# Mutating a minibinder against zinc D-Ala-D-Ala carboxypeptidase

Target, zinc D-Ala-D-Ala carboxypeptidase (possibly a single domain): MNTAHFKEKEFACKCCGETKPNSELMAVLQLVRLHFNKPVVITSSYRCQKHNKAVGGASKSKHLEGIAADIQVKDIEPMEVYHLLDSIFPNHYGIGSYKTFTHIDVRPTKARW

Starting binder: QKEDYEELIKLALEMLKNGEDEESLKRFFRALKTLDLKEFMEEFRKENPDNPRKQELFEIFMKVMKEQ

Predicted structure:
């Protein structure tokens, strides 16, 4: 499903162009867009096995399942995006903060880094 | 802004269509409640109640709004 702010192609594997659209993940990103009222850029989402190996991704990476996205919010620090996600989903999801982006995945458990 | 709320409702309806459970939808509605987004309530009121999927979604939303 495409929305005004998120097209399925933005979640595609950069190596092969394959997508695994996930409405829960898109809804999470729409909440981020709503809160900051700023463009949300998806720098990495679905990764096929070949691409995940090529970029050094873990063998059980949530990017392989199509439920993860690495995002940047225009003019917002990755840690601030992390804190928003952690505050609105305190008991769920994988959320990580990196120097230049924030990782979010819609796993049914809680993980933070 | 208004479009952003419409898009969130469309995504929540897609979650229902895809068989996502009620607890997953409550999670998003609790997030919205934490953000205090009155405009989201107004968007729910726009469409008539003859849409059974939207009615189902609205009932889940109201359960969250009745929580402490």
């Amino acid at each position: 499903m495409n929305t005004a702010h998120f097209k399925e192609k933005e979640f595609a594997c950069k190596c092969c162009g394959e997508t695994k659209p996930n409405s829960e993940l898109m809804a999470v990103l729409q909440l981020v867009r709503l809160h900051f009222n700023k463009p949300v850029v998806i720098t990495s989402s679905y990764r096929c096995q070949k691409h995940n190996k090529a970029v050094g991704g873990a063998s059980k990476s949530k990017h392989l399942e199509g439920i993860a996205a690495d995002i940047q919010v225009k003019d917002i620090e990755p840690m601030e995006v992390y804190h928003l996600l952690d505050s609105i989903f305190p008991n769920h999801y994988g959320i990580g903060s990196y120097k230049t982006f924030t990782h979010i995945d819609v796993r049914p458990t809680k993980a933070r880094w | 802004q208004k479009e952003d709320y419409e898009e969130l409702i469309k995504l929540a309806l897609e979650m229902l269509k895809n068989g996502e459970d009620e607890e997953s939808l409550k999670r998003f509605f609790r997030a919205l409640k934490t953000l205090d987004l009155k405009e989201f309530m107004e968007e729910f009121r726009k469409e008539n109640p003859d849409n059974p999927r939207k009615q189902e979604l609205f009932e889940i939303f109201m359960k969250v709004m009745k929580e402490q």

Nothing here is measured: every structure and every effect on binding is a computed prediction.

## Mutant 1: Asp4→Asn + Leu35→Phe

Predicted binding of this mutant is stronger than that of the starting design. In the binder's first helix, Asp4 forms a salt bridge with target Arg33 and hydrogen bonds to His5 and Gln30. Neutral Asn instead hydrogen-bonds to target Gln30, Arg33 and Asn37.

In a binder loop, Leu35 touches target His35 and Ile88, whereas Phe lies against Leu31, Leu34 and His35, a largely hydrophobic patch suited to a ring. Either mutation could be responsible, and both pass into the new parent.

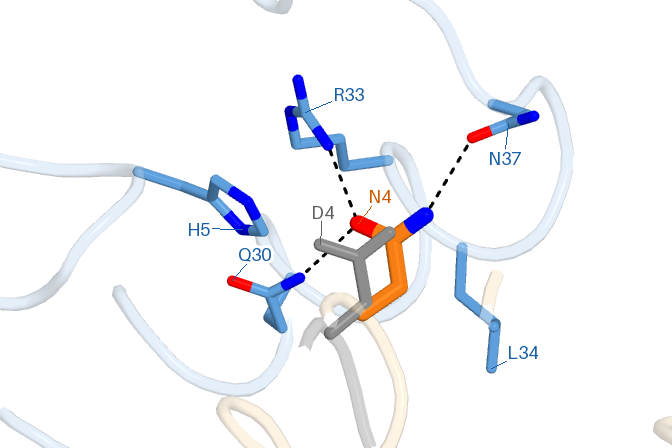
Asp4→Asn beside target His5, Gln30, Arg33, Leu34 and Asn37, with the old side chain gray, the new one orange and target residues blue. In every panel, a dashed line is a polar contact in that particular model; the text counts only contacts that most of the models share.

## Mutant 2: Asn4→Asp + Glu22→Asp

Binding-wise, this mutant is predicted to be impaired. Asp4 recovers the salt bridge to target Arg33 and the bond to His5, but gives up Asn37. Binder position 22, in the second helix, has no steady target contact either way. Suspicion falls on position 4, though the pair does not isolate it. The parent stays.

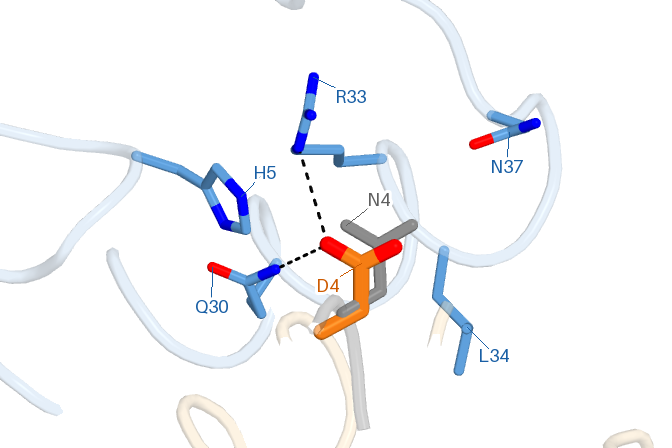
Asn4→Asp near target His5, Gln30, Arg33 and Asn37.

## Mutant 3: Glu20→Lys

This mutation does essentially nothing to modelled binding. Binder Glu20 sits in a loop near the like charge of target Glu24, and Lys turns that into a salt bridge. The pairing looks attractive, but water may screen it enough to cancel any gain. Glu20 is kept.

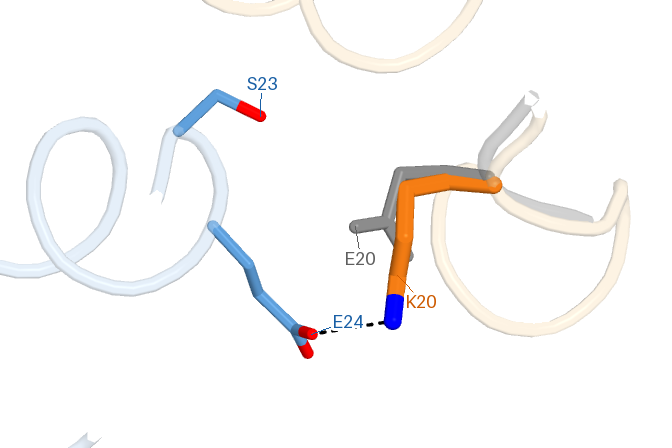
Glu20→Lys beside target Ser23 and Glu24.

## Mutant 4: Glu14→Asp + Arg27→Lys

The modelled interface is likely as good as the parent's. The shorter Asp14 loses contact with target Met1. In the binder's second helix, Arg27 pairs with target Glu24 and touches His92, while Lys only grazes Ser87 and Ile88. The binder also adopts a different pose, so the tie says little about either residue in its original setting. Neither mutation is kept.

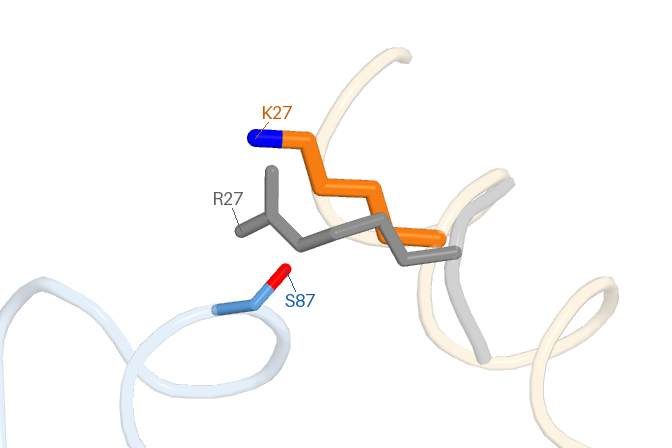
Arg27→Lys near target Ser87, with the old binder laid onto the new pose.

## Mutant 5: Gln1→Asn

Following this mutation, the target is expected to be bound worse than by the parent. At the binder's N-terminus, Gln1 hydrogen-bonds to the backbone of target Leu34 and touches Asn37. Asn, one carbon shorter, merely rests on Leu34. Lost reach may matter in this parent, which is retained.

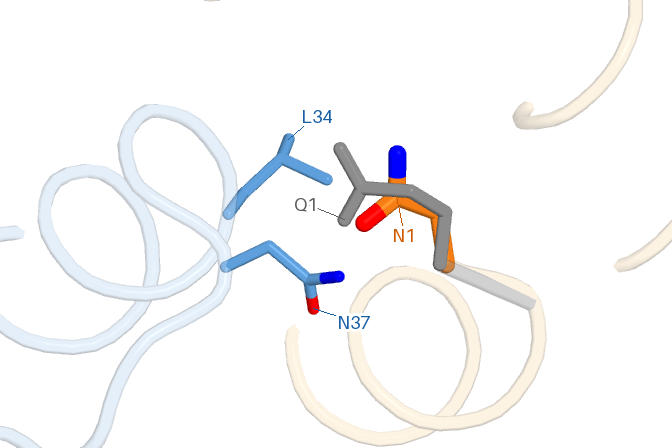
Gln1→Asn beside target Leu34 and Asn37.

## Mutant 6: Tyr5→Lys + Leu8→Ile

This mutant's computed binding is far weaker than the parent's. Binder Tyr5 covers target Leu34, but Lys finds no steady contact. One turn along the helix, Leu8 lies against target Gln30 and Leu31, and Ile trades Leu31 for Leu34. Binder Asn4 also loses its bonds to target Arg33 and Asn37. Poorer cover of the target's leucines is a plausible cause, and both mutations are dropped.

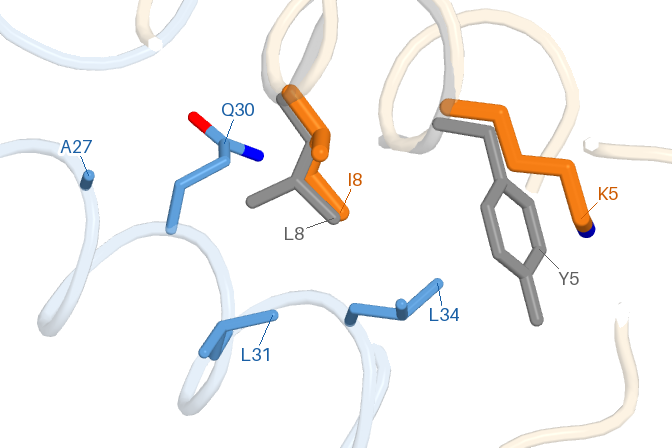
Tyr5→Lys + Leu8→Ile around target Ala27, Gln30, Leu31 and Leu34.

## Mutant 7: Glu7→Asp + Glu14→Gln

In the prediction, binding is unchanged. Asp7 preserves Glu's hydrogen bond to the backbone of target Ala4, while its packing shifts from Ala4 and His5 toward Thr3. Gln14 still touches target Met1 and adds Ser23. Binder Asn4 again loses target Arg33 and Asn37, this time gaining His5, so those two bonds appear dispensable here. The parent stands.

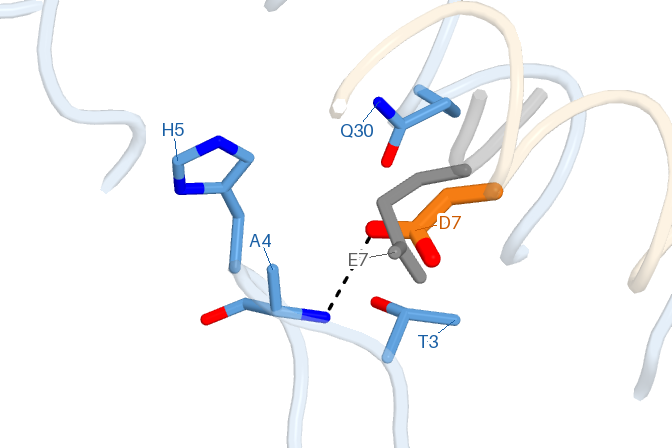
Glu7→Asp near target Thr3, Ala4, His5 and Gln30.

## Mutant 8: Leu11→Ile

This mutation greatly improves predicted binding. In the binder's first helix, Leu11 nestles among target Thr3, Met26, Ala27 and Gln30. Ile keeps all of these and adds Met1. Its branch lies nearer the backbone and may fit this methionine-lined site more snugly, although the contacts change modestly for so large a gain. This mutant becomes the parent.

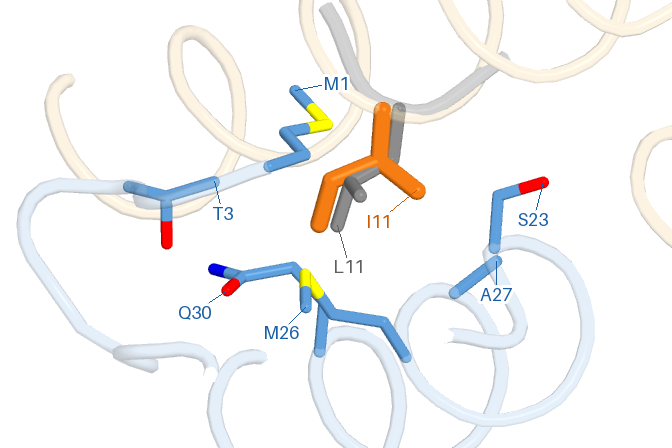
Leu11→Ile among target Met1, Thr3, Met26, Ala27 and Gln30.

## Mutant 9: Glu7→Asn + Leu8→Thr

The computed interface is likely far worse than the parent's. Asn7 retains the bond to the backbone of target Ala4 and adds one to His5. Small, polar Thr8 hydrogen-bonds to target Gln30 but abandons Leu31. As in mutant 6, a steep drop accompanies the loss of that hydrophobic contact, though neither mutant isolates position 8. Both mutations are discarded.

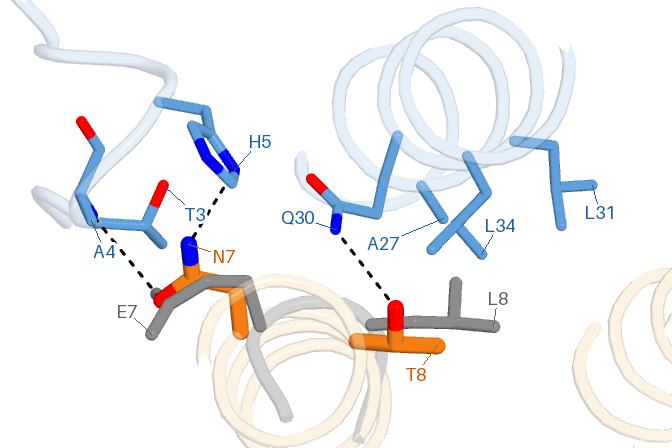
Glu7→Asn + Leu8→Thr near target Ala4, His5, Gln30 and Leu31.

## Mutant 10: Asn4→Asp

After this mutation, the target is predicted to be bound far worse. Asp exchanges the hydrogen bonds to target Arg33 and Asn37 for a salt bridge with Arg33 and a bond to His5. Binder Glu7 also loses its contact with target His5. The neutral amide is favored in this parent, but the contacts do not explain so wide a margin. Asn4 stays.

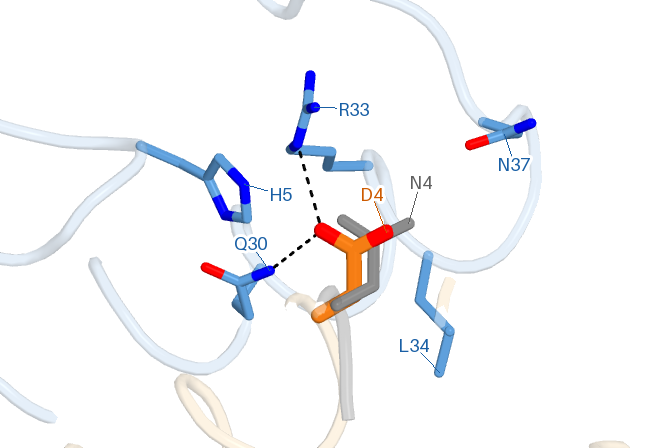
Asn4→Asp beside target His5, Gln30, Arg33 and Asn37.

## Mutant 11: Asn4→Gln + Glu7→Arg

Modelled binding is much weaker than the parent's. No reliable pose emerges, so new contacts cannot be read. In the parent, these residues grip target Ala4, His5, Gln30, Arg33 and Asn37. Longer side chains may crowd that area, or Arg7 may bring an unwelcome positive charge. Neither is carried forward.

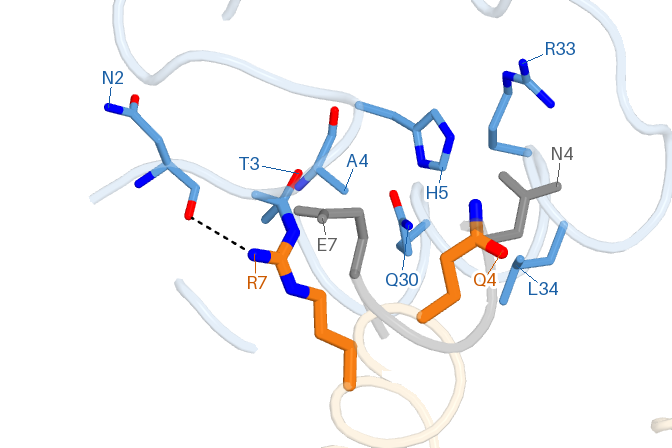
Asn4→Gln + Glu7→Arg near target Ala4, His5, Gln30 and Arg33.

## Mutant 12: Gln1→Asn + Glu14→Gln

As far as predicted binding goes, this mutant matches the parent. Position 1 shifts from target Asn37 to Leu34, and Gln14 keeps Glu's contact with Met1. Unlike in mutant 5, Gln1 has no backbone hydrogen bond to lose, which may explain why shortening is tolerated. Compensation by Gln14 is also possible. The parent is unchanged.

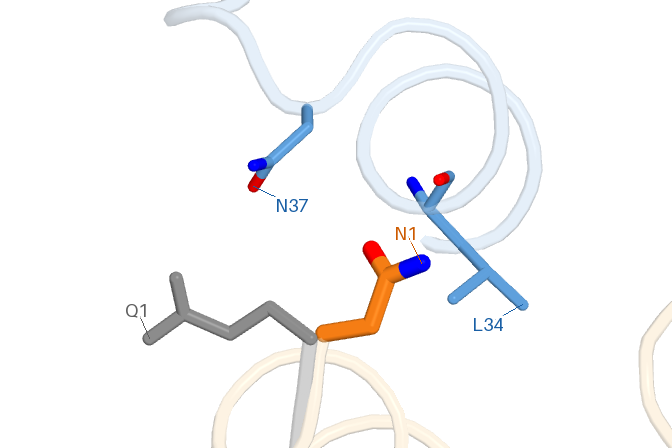
Gln1→Asn next to target Leu34 and Asn37.

## Mutant 13: Asn4→Asp + Phe28→Gln

This pair improves computed binding. Asp4 again pairs with target Arg33 and bonds to His5. In the binder's second helix, Phe28 rests on target Ala27 and Leu31. Gln keeps Ala27, leaves Leu31, touches Phe89 and hydrogen-bonds to Tyr93, offering its hydroxyl a partner that Phe cannot.

Asn4→Asp alone is strongly unfavorable in this same parent, so the gain appears to come from Gln28, by itself or in concert with Asp4. Both enter the new parent.

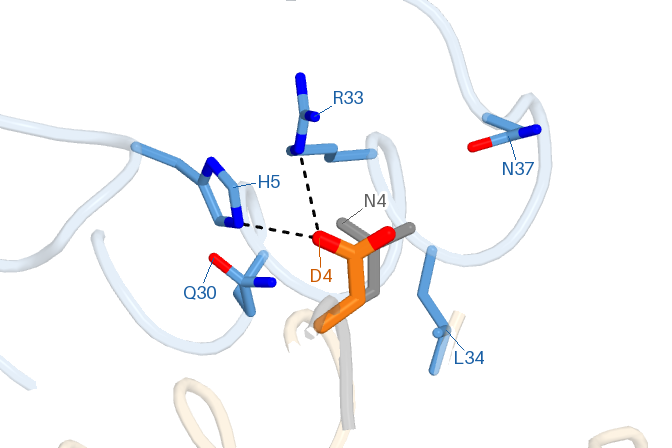
Asn4→Asp with target His5, Gln30, Arg33, Leu34 and Asn37.

## Mutant 14: Asp50→Gly + Ile60→Leu

The predicted interface is likely worse than the parent's. Neither binder position 50, in a loop, nor 60, in the fourth helix, steadily contacts the target before or after. Binder Asn18 loses its bond to target Ser23, while binder Ser24 gains one to target Glu24. Any effect is presumably indirect, perhaps through the binder's fold. The parent stays.

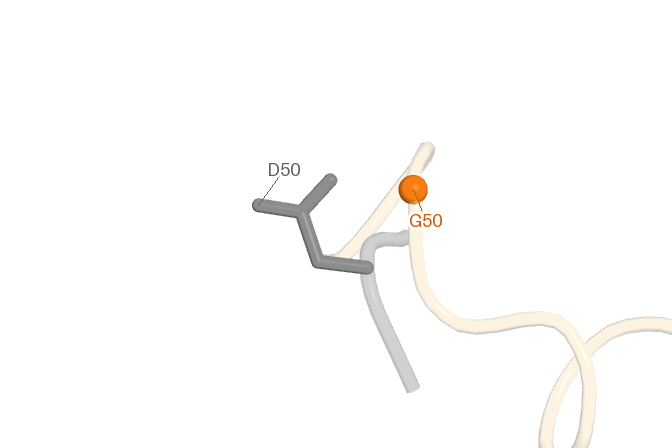
Asp50→Gly, with no target residue close enough to be drawn.

## Mutant 15: Ser24→Ala

With this mutation, the target is expected to be bound about as well as before. Binder Ser24, in the second helix, only brushes target Glu24, and Ala packs against it. A methyl group beside a charged residue probably adds little. Ser24 is retained.

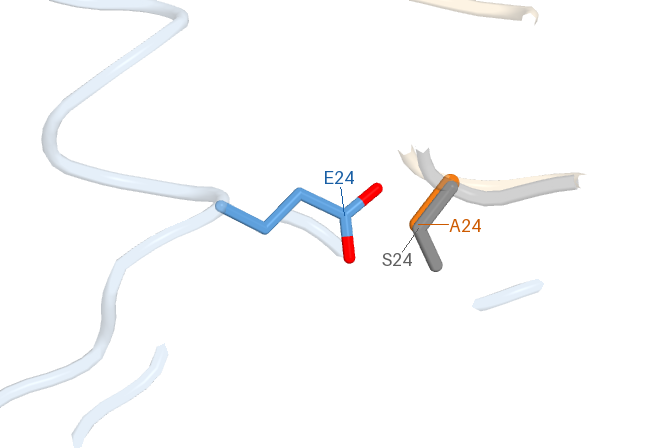
Ser24→Ala beside target Glu24.

## Mutant 16: Asn18→Asp + Glu20→Lys

Predicted binding falls below the parent's. At the end of the binder's first helix, Asp18 maintains Asn's hydrogen bond to target Ser23. Lys20 only skims target Asn22, Ser23 and Glu24, without the salt bridge seen in mutant 3. Asp18 may add repulsion near target Glu24, but the contacts show no clear cause. Both mutations are dropped.

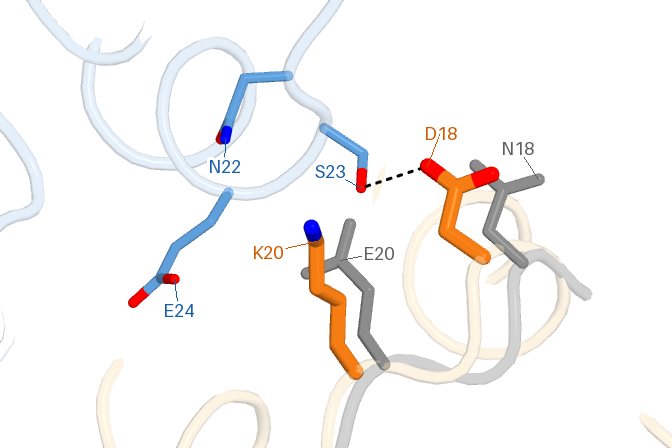
Asn18→Asp + Glu20→Lys near target Asn22, Ser23 and Glu24.

## The final design

The best design is mutant 13: QKEDYEELIKIALEMLKNGEDEESLKRQFRALKTFDLKEFMEEFRKENPDNPRKQELFEIFMKVMKEQ

It carries Leu11→Ile + Phe28→Gln + Leu35→Phe, with position 4 back at its original Asp. Its interface is modelled with confidence, and its predicted binding is far stronger than the starting design's.

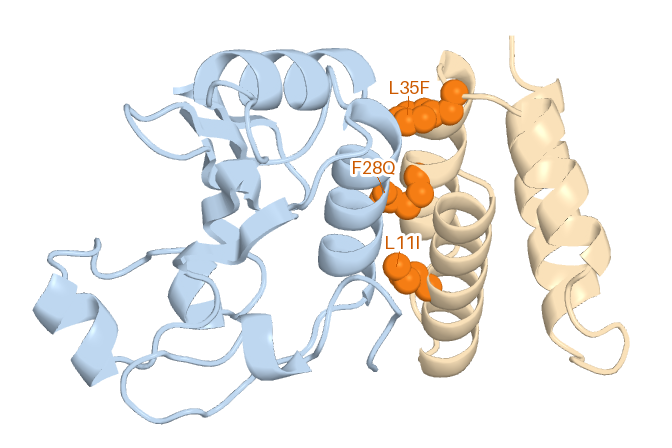
The final complex, with the target pale blue, the binder pale orange and side chains that differ from the start as orange spheres.

## What this target wants from a binder

The predictions favor a hydrophobic face on the binder's first helix. Ile11, against target Met1, Met26 and Ala27, gives the clearest single gain. Binder Leu8, Tyr5 and Phe35 cover target Leu31 and Leu34, though each is tested only alongside another mutation.

On the second helix, the favored design has polar Gln28 reaching target Tyr93, with binder Arg27 paired to target Glu24. Binder position 4 takes a short hydrogen-bonding residue facing target Gln30 and Arg33: Asn is preferred alongside Phe28, while Asp works alongside Gln28. At position 7, Glu or Asp can hold the backbone of target Ala4.

The predictions discourage β-branched residues at position 8, Lys at 5, and lengthening 4 and 7 together, all on evidence from paired mutations. They show no reward for reversing the charge at position 20, and they warn that even mutations away from the interface can carry a cost.